Designing a minibinder against a Nocardiopsis acyl carrier protein

The target is an acyl carrier protein from Nocardiopsis, or possibly one domain of it, and the binder is a 65-residue miniprotein.

Target sequence: MTDSVDGVSELRAWLIEEVARRTATDPRRVDPALPFSALGLTSRGAAELTGALEVHMGRPVPTLLAWQYPSIDTLARHLVTGAHPAAAAGPAPAAGAPAEEPFRR

Starting binder: QPPPPLSRRARRKLKELIRLIKAVQSGNLEIFESLSEAGKEVFRNDAAQLRANAEESGLLADYNA

Predicted structure:
């Protein structure tokens, strides 16, 4: 029952600013869908981001979470909405994804 | 320009990263298999540069431990 859309948006904005600062880029140019590595974030930078994120959220964040959810969008969404054992059991996306990408068919 | 000082929390995370890479190199592939494709690429590169990265971050003692 915690944050919902506002929580994801707030965390996304915070992550954009943190990544921009650590990569010396304009926050408006940070693409939140790109992997952190493609944004120029080093593993040292990811460790700094993860540490700052723990302080920001007030709870532990696993060391490899940014490698598991490697973009601002996926990480923020996971941290706010993804407290799920029902994490969709991961594997069965067939229910939610009509074939908008014909390359697989 | 010198890099900013490594925060206490970041140092802890990097020490843990070193341990996790060594665990994967010792056969604990469950850790590696949990990563995204982009994360696997980064992790693989970190493993290849482990000593150099530890040295840059002032963690060579932890690398050698």
């Amino acid at each position: 029952m915690t944050d919902s859309v506002d929580g994801v948006s707030e965390l996304r904005a915070w992550l954009i600013e943190e990544v921009a600062r650590r990569t010396a880029t304009d926050p408006r140019r940070v693409d939140p869908a790109l992997p952190f590595s493609a944004l120029g974030l080093t593993s040292r930078g990811a460790a700094e981001l993860t540490g700052a994120l723990e302080v920001h959220m007030g709870r532990p964040v696993p060391t490899l979470l940014a490698w598991q959810y490697p973009s601002i969008d996926t990480l923020a969404r996971h941290l706010v909405t993804g407290a799920h054992p029902a994490a969709a059991a991961g594997p069965a996306p067939a229910a939610g994804a009509p074939a908008e990408e014909p390359f697989r068919r | 320009q010198p890099p900013p000082p490594l925060s206490r929390r970041a140092r802890r995370k990097l020490k843990e990263l070193i341990r996790l890479i060594k665990a994967v190199q010792s056969g604990n592939l469950e850790i590696f298999e949990s990563l995204s494709e982009a994360g696997k690429e980064v992790f693989r590169n970190d493993a290849a540069q482990l000593r150099a990265n530890a040295e840059e971050s002032g963690l060579l003692a932890d690398y050698n431990a």

The site covers the target's helical stretch from Ser43 to Val55, a shorter helix from Thr63 to Gln68, and nearby residues including Pro35 to Ser37, Gly40 to Thr42, Val61 and Pro70. Nothing here is measured in the laboratory: the structures and the effects on binding are all computed. Each mutant is built from the best design so far, called the reference, and compared with it.

What happens when the starting binder receives S7G, A10S, K13E and A38G? On the target, Ser7 hydrogen-bonds to Glu48, Ala10 lies against Ala47 and Glu48, and Ala38 rests on Pro35 and Pro70. Binder Lys13 forms a salt bridge with the target's Glu54 and a hydrogen bond to its Val61 backbone. The result is a large predicted loss, and the mutant cannot be placed reliably on the target. Putting a negative charge beside Glu54 is a plausible cause, although the other changes may contribute.

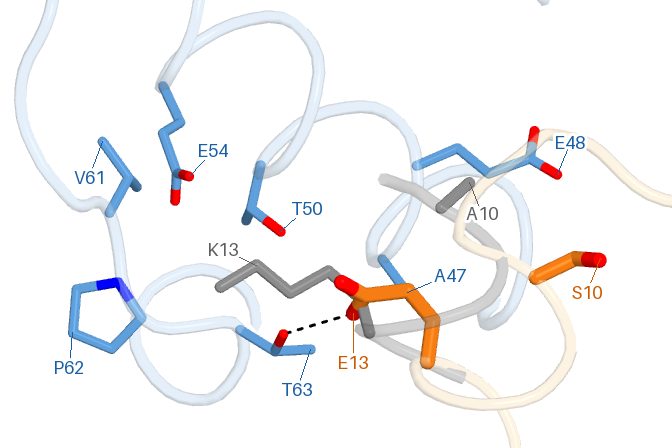
K13E and A10S near target Ala47, Glu48 and Glu54, with old side chains in gray, new ones in orange and target residues in blue. These views use one predicted model apiece and draw its polar contacts as dashes; the description keeps to bonds found in a majority of the models.

How does the binder fare with L6D, R12K, V42I and F43Y? Leu6 packs against the target's Arg44, Val42 and Phe43 both meet its Trp67, and Arg12 has no lasting partner. The predicted loss is large. Ile42 adds a contact with target Ser37, but Tyr43 only grazes Trp67, Asp6 leaves Arg44, and the binder's N-terminal loop gives up its hydrogen bonds. That loop's detachment may explain part of the loss.

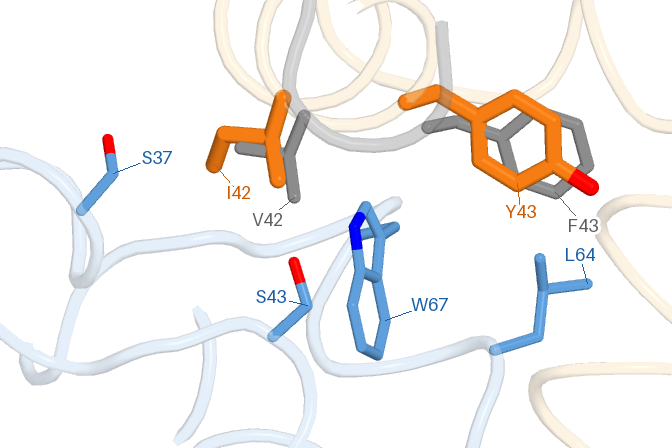
V42I and F43Y with target Ser37, Ser43, Leu64 and Trp67.

What does D46Q do alone? Binder Asp46 hydrogen-bonds to the target's Ser43. The change brings a predicted gain, and this mutant becomes the reference. Gln46 lies against Ser43 and hydrogen-bonds to target Trp67, while binder Glu16 gains a bond to the target's Thr63 backbone and binder Ser7 lets go of Glu48. A longer, uncharged side chain probably suits the space between Ser43 and Trp67 better than a short carboxylate.

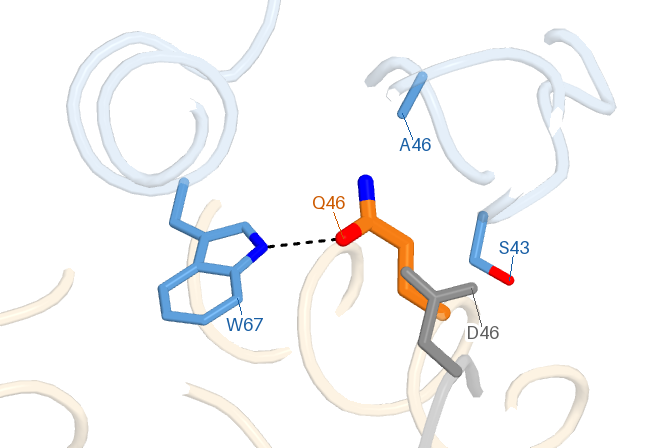
D46Q near target Ser43, Ala46 and Trp67, with the old binder overlaid on the new pose.

What is the effect of F43Y by itself? Binder Phe43 sits against the target's Trp67. Predicted binding is essentially unchanged, so the reference stays. Tyr43 keeps the same contact, suggesting that the added hydroxyl is tolerated but finds nothing useful to do.

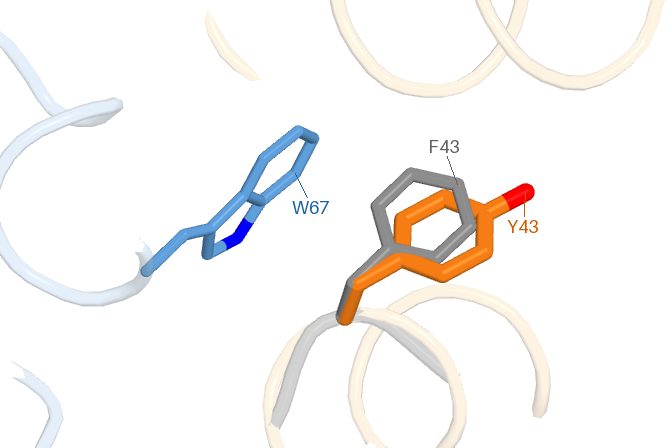
F43Y beside target Trp67.

Where do V42H and N53Y lead? Binder Val42 touches the target's Pro35, Phe36 and Pro70, while Asn53 hydrogen-bonds to its Ser43 side chain and the backbone of Ser43 and Arg44. The pair produces a large predicted loss. His42 shifts toward target Ala66 and Trp67, and Tyr53 lies over target Thr42 to Arg44 without hydrogen bonding. Trading those bonds for bulk is a likely cost, though the histidine could share the blame.

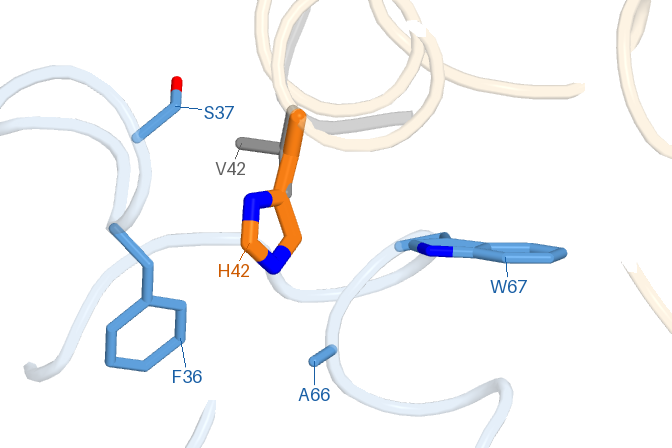
V42H among target Phe36, Ser37, Ala66 and Trp67, with the old binder superimposed on the new pose.

How do K13R and A38S compare with the reference? Lys13 runs past the target's Ala47, Thr50, Gly51 and Thr63 and pairs with its Glu54, and Ala38 meets its Pro35 and Pro70. This is a predicted loss. Arg13 keeps the salt bridge and adds hydrogen bonds to both threonines, and Ser38 still touches both prolines. Binder Glu16 loses its bond to the Thr63 backbone, but the contacts offer no clear explanation.

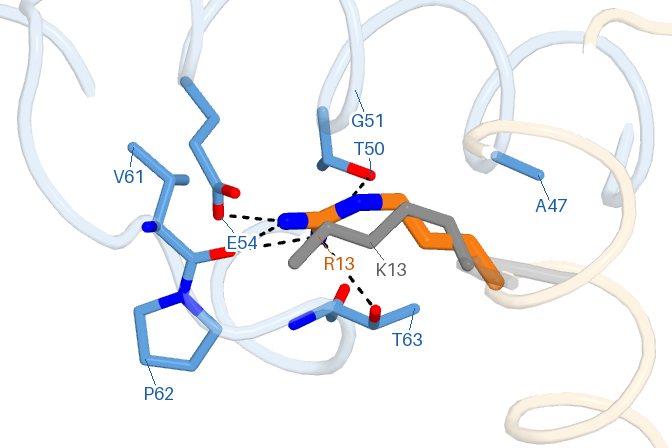
K13R with target Thr50, Glu54, Val61 and Thr63.

What follows from L14Y and A38V? Binder Leu14 contacts the target's Ala47, and Ala38 lies on its Pro35 and Pro70. A predicted loss follows. Tyr14 spreads across target Ser43, Arg44 and Ala47 and hydrogen-bonds to Ser43. Val38 stays on the prolines, but binder Val42 loses touch with target Pro35 and Phe36. The branched valine may displace its neighbor, or the tyrosine hydroxyl may be awkward to accommodate.

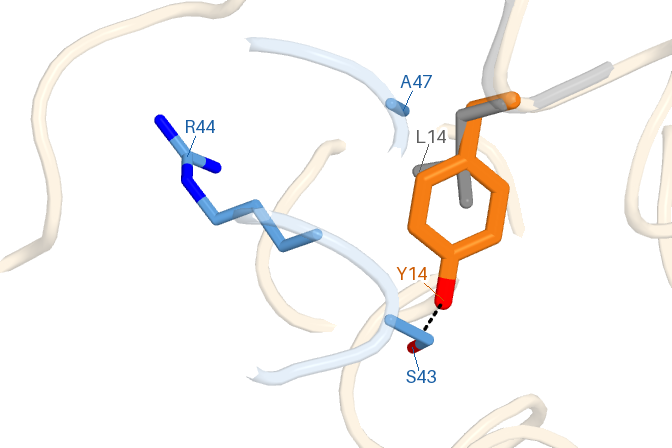
L14Y near target Ser43, Arg44 and Ala47, with the old binder laid over the new pose.

What about L20K, L35M, V42I and S57E together? On the target, Leu20 covers Leu64 and Trp67, Leu35 meets Trp67 and Gln68, Val42 touches Pro35, Phe36 and Pro70, and Ser57 just brushes Arg44. The combination gives a predicted loss. Glu57 forms a salt bridge with Arg44 and Ile42 reaches Trp67, but Met35 leaves Gln68 and Lys20 brings a charge to a hydrophobic patch. Binder Asn53 also loses its bonds to the target backbone. These costs may outweigh the new ion pair.

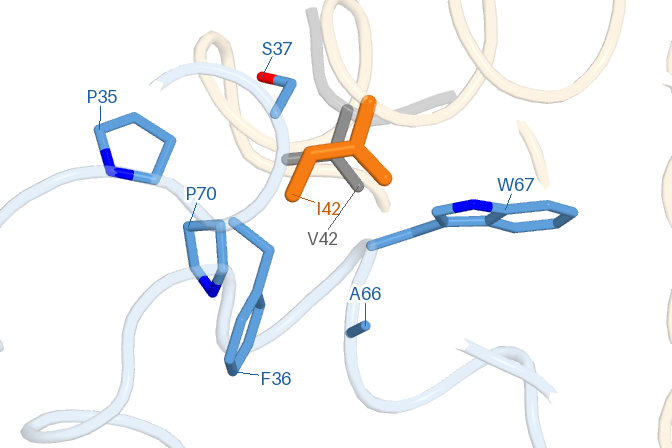
V42I among target Pro35, Phe36, Ser37, Trp67 and Pro70.

How does a mutant with L17M, A38D, Q46F and N53D behave? Leu17 touches the target's Ser43, Thr63 and Trp67, and Ala38 its Pro35 and Pro70. Gln46 hydrogen-bonds to target Trp67, and Asn53 to target Ser43 and Arg44. There is no appreciable predicted gain or loss, and the reference is kept. On the target, Met17 reaches Ala46 and Ala47, Asp38 stays by the prolines, and Asp53 retains bonds to Ser43 and Arg44. Phe46 exchanges its position's hydrogen bond for broader packing. Each change may be tolerated, or their effects may cancel.

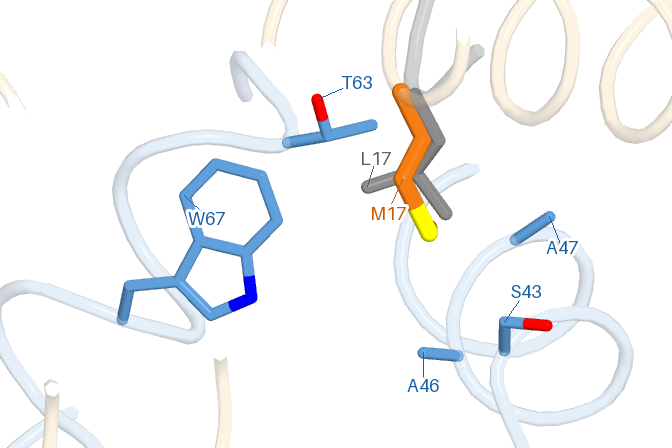
L17M with target Ser43, Ala46, Ala47, Thr63 and Trp67.

What comes of L14F and N45Y? Binder Leu14 touches the target's Ala47, and Asn45 its Ser37. Together they yield a predicted gain, and both join D46Q in the new reference. Phe14 covers target Ser43, Arg44 and Ala47, while Tyr45 extends from target Ser37 across the Gly40, Leu41 and Thr42 loop. The rings probably bury surface that the smaller residues leave open, but their contributions cannot be separated.

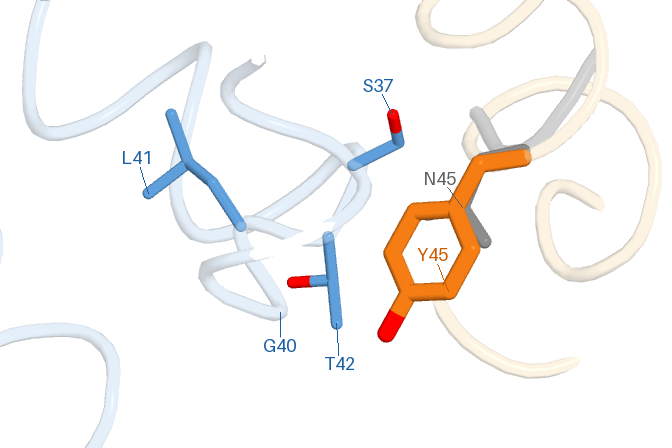
N45Y beside target Ser37, Gly40, Leu41 and Thr42.

How does this reference respond to S36I and Y45K? Binder Ser36, in a loop, only skims the target's Pro70, whereas Tyr45 covers its Ser37 and Gly40 to Thr42. The mutant shows a large predicted loss, with no dependable bound arrangement. Lysine may be a poor substitute for the flat ring, and isoleucine may disturb the turn into the binder's third helix.

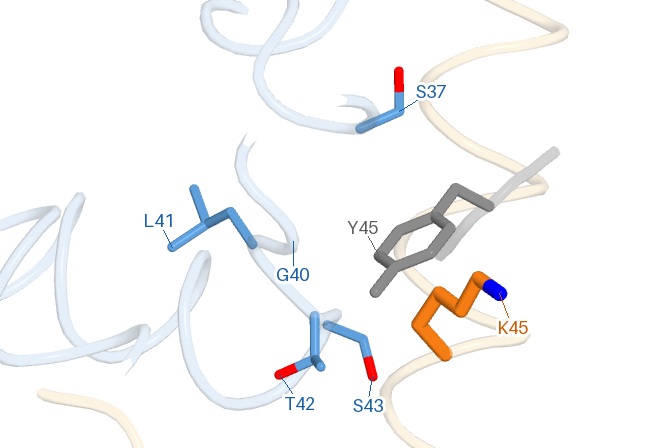
Y45K near target Ser37 and Gly40 to Ser43, with the mutant overlaid on the earlier design's pose.

What do P4A and A10Y do? The backbone of binder Pro4 hydrogen-bonds to the target's Arg44, and Ala10 touches its Glu48. Predicted binding holds about level, and neither change is carried forward. Tyr10 spans target Arg44, Ala47 and Glu48, but Ala4 has no stable contact, and binder Pro3, Leu6 and Ser57 all release Arg44. The ring seems to replace existing contacts more than add to them.

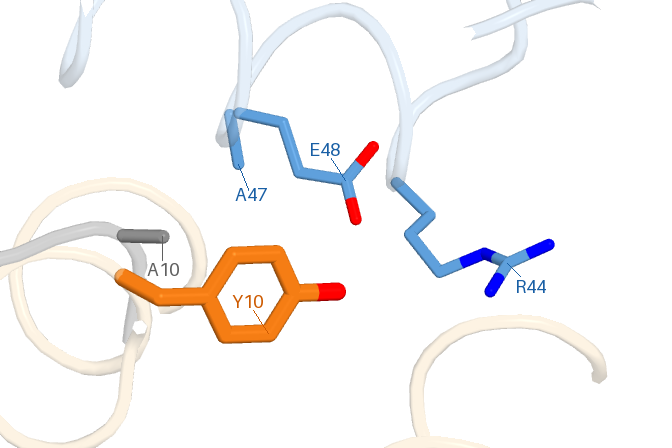
A10Y with target Arg44, Ala47 and Glu48.

What is the result of L17Y and L35I? Both binder leucines touch the target's Trp67, with Leu17 also meeting its Ser43 and Thr63, and Leu35 its Gln68. The model returns a large predicted loss. Tyr17 reaches target Ala46 and Ala47 and bonds to the Thr63 backbone, a bond that binder Glu16 loses. Ile35 leaves Gln68, and binder Ile31 slips off Trp67. A rigid ring at 17 may crowd this region, though the isoleucine could matter too.

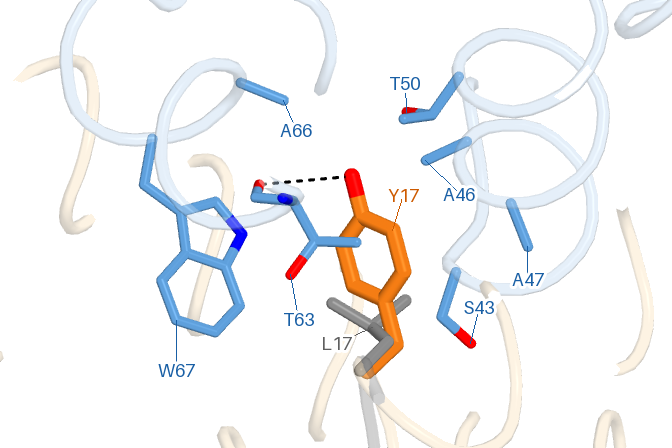
L17Y among target Ser43, Ala46, Ala47, Thr63 and Trp67.

How do V42N, Q49T, N53E and S57Q fare in the binder's third helix? On the target, Val42 touches Pro35 to Ser37 and Trp67, Gln49 grazes Thr42 and Ser43, Asn53 hydrogen-bonds to Ser43, and Ser57 to Arg44. The set delivers a predicted gain and becomes the reference. Asn42 hydrogen-bonds to the target backbone at Phe36, Ser37, Ala66 and Pro70, Thr49 bonds to Ser43, and Glu53 bonds along Thr42 to Arg44. Gln57 hardly reaches Arg44. Satisfying exposed polar groups on the target probably drives the gain, although no single change can be credited.

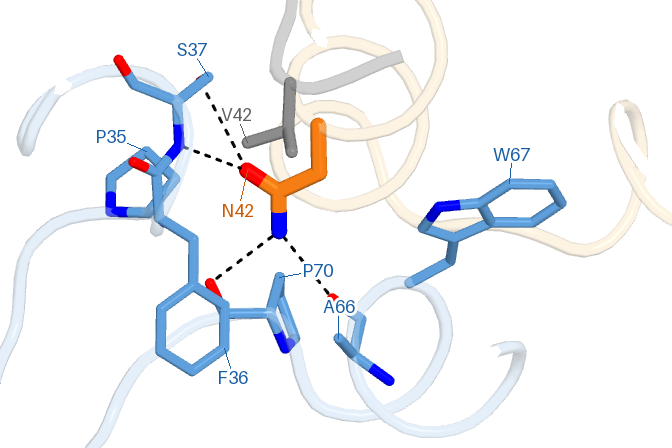
V42N with target Phe36, Ser37, Ala66, Trp67 and Pro70.

What happens with L50F alone? Binder Leu50 makes only glancing contact with the target's Ser43. This single change causes a large predicted loss. Phe50 rests against Ser43, but binder Thr49 loses its hold on target Thr42 and the Ser43 backbone, and binder Gln46 leaves target Ala46. The ring likely pushes these neighbors out of place.

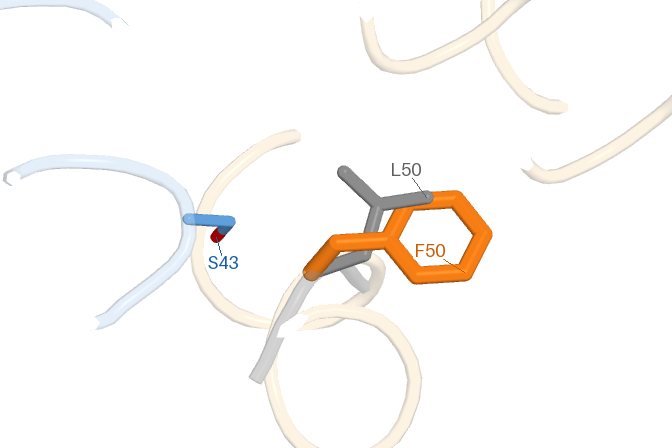
L50F beside target Ser43.

Where do K13R and G39D leave the design? Binder Lys13 links the target's Glu54 and Val61 backbone, and Gly39 lies just within reach of its Trp67 and Pro70. They leave it with a large predicted loss. Arg13 keeps those links and bonds to target Thr50 and Thr63, while Asp39 presses against Pro70. As in the earlier arginine mutant, binder Glu16 loses its bond to the Thr63 backbone. Arginine may compete with it, and aspartate may crowd a spot that suits glycine.

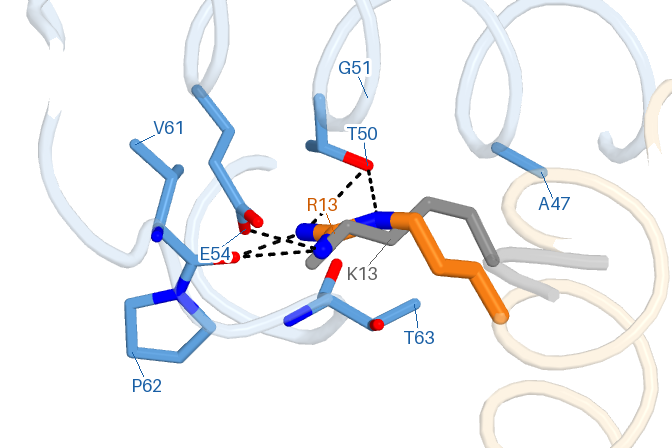
K13R near target Thr50, Gly51, Glu54, Val61 and Thr63.

What is the combined effect of L17F, L29F, F32L and E53Y? Leu17 touches the target's Ser43 and Trp67, Glu53 bonds along its Thr42 to Arg44, and Leu29 and Phe32 make no sustained contact with it. The outcome is a large predicted loss. Phe17 moves toward target Ala46, Ala47 and Thr63, Tyr53 forms none of the glutamate's hydrogen bonds, and the other new residues stay off the interface. Rings at 17 and 53 again accompany a loss, suggesting that neither position suits them.

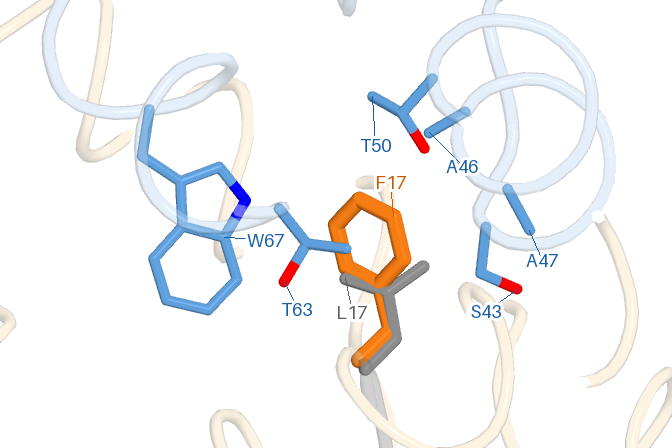
L17F with target Ala46, Ala47, Thr63 and Trp67.

What does Q46Y do by itself? Binder Gln46 lies against the target's Ser43 and Ala46 and hydrogen-bonds to its Trp67. A large predicted loss results. Tyr46 bonds to the target's Leu41 backbone and abandons Trp67, as does binder Ile31. Phenylalanine at 46 keeps Trp67 contact in the earlier neutral mutant, so the trouble may lie with the hydroxyl or the altered neighbors more than with the ring.

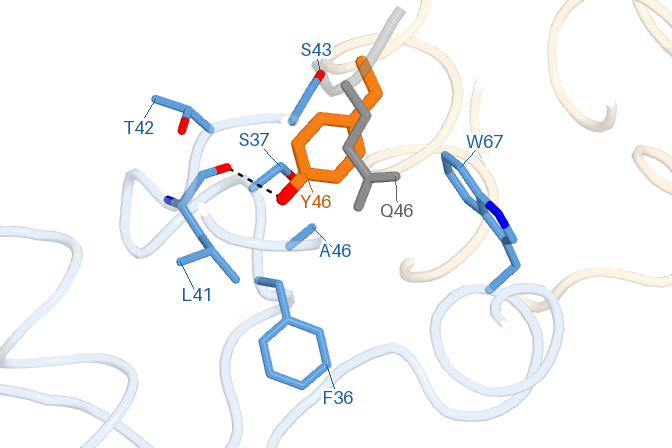
Q46Y among target Leu41, Thr42, Ser43, Ala46 and Trp67.

The best design overall carries L14F, V42N, N45Y, D46Q, Q49T, N53E and S57Q. It shows a large predicted gain over the start, and its interface is modelled with confidence.

Final binder: QPPPPLSRRARRKFKELIRLIKAVQSGNLEIFESLSEAGKENFRYQAATLRAEAEEQGLLADYNA

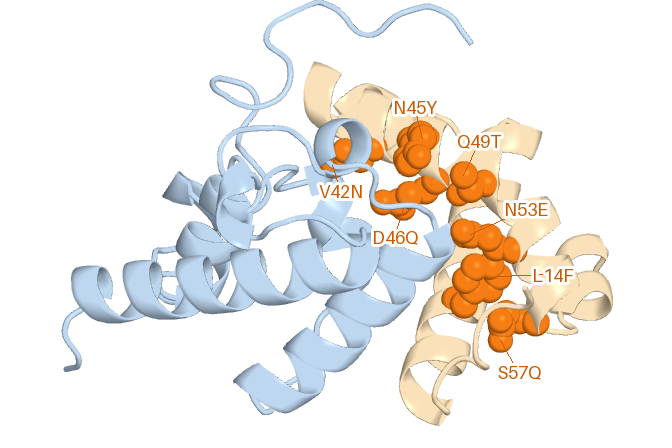
The final complex, with the target in pale blue, the binder in pale orange and side chains that differ from the start as orange spheres.

The predictions favor a binder that surrounds the target's Trp67 with hydrophobic side chains, here Leu17, Leu20, Ile21, Ile31, Leu35 and Phe43, and hydrogen-bonds to it through Gln46. Beside the target's Glu54 they favor lysine at binder position 13, with Glu16 free to bond to target Thr63. As sets of changes, they favor rings at binder positions 14 and 45, covering target Ser43 to Ala47 and the Gly40 to Thr42 loop, and polar Asn42, Thr49 and Glu53, which bond to the target's exposed backbone and hydroxyls.

The clearest things to avoid are phenylalanine at binder position 50 and tyrosine at 46, each a large predicted loss alone. Rings at 17, tyrosine at 53, and glutamate or arginine at 13 also appear unfavorable, though only in combination with other changes. On this target, the predictions seldom reward a new contact that displaces the ones its neighbors already make.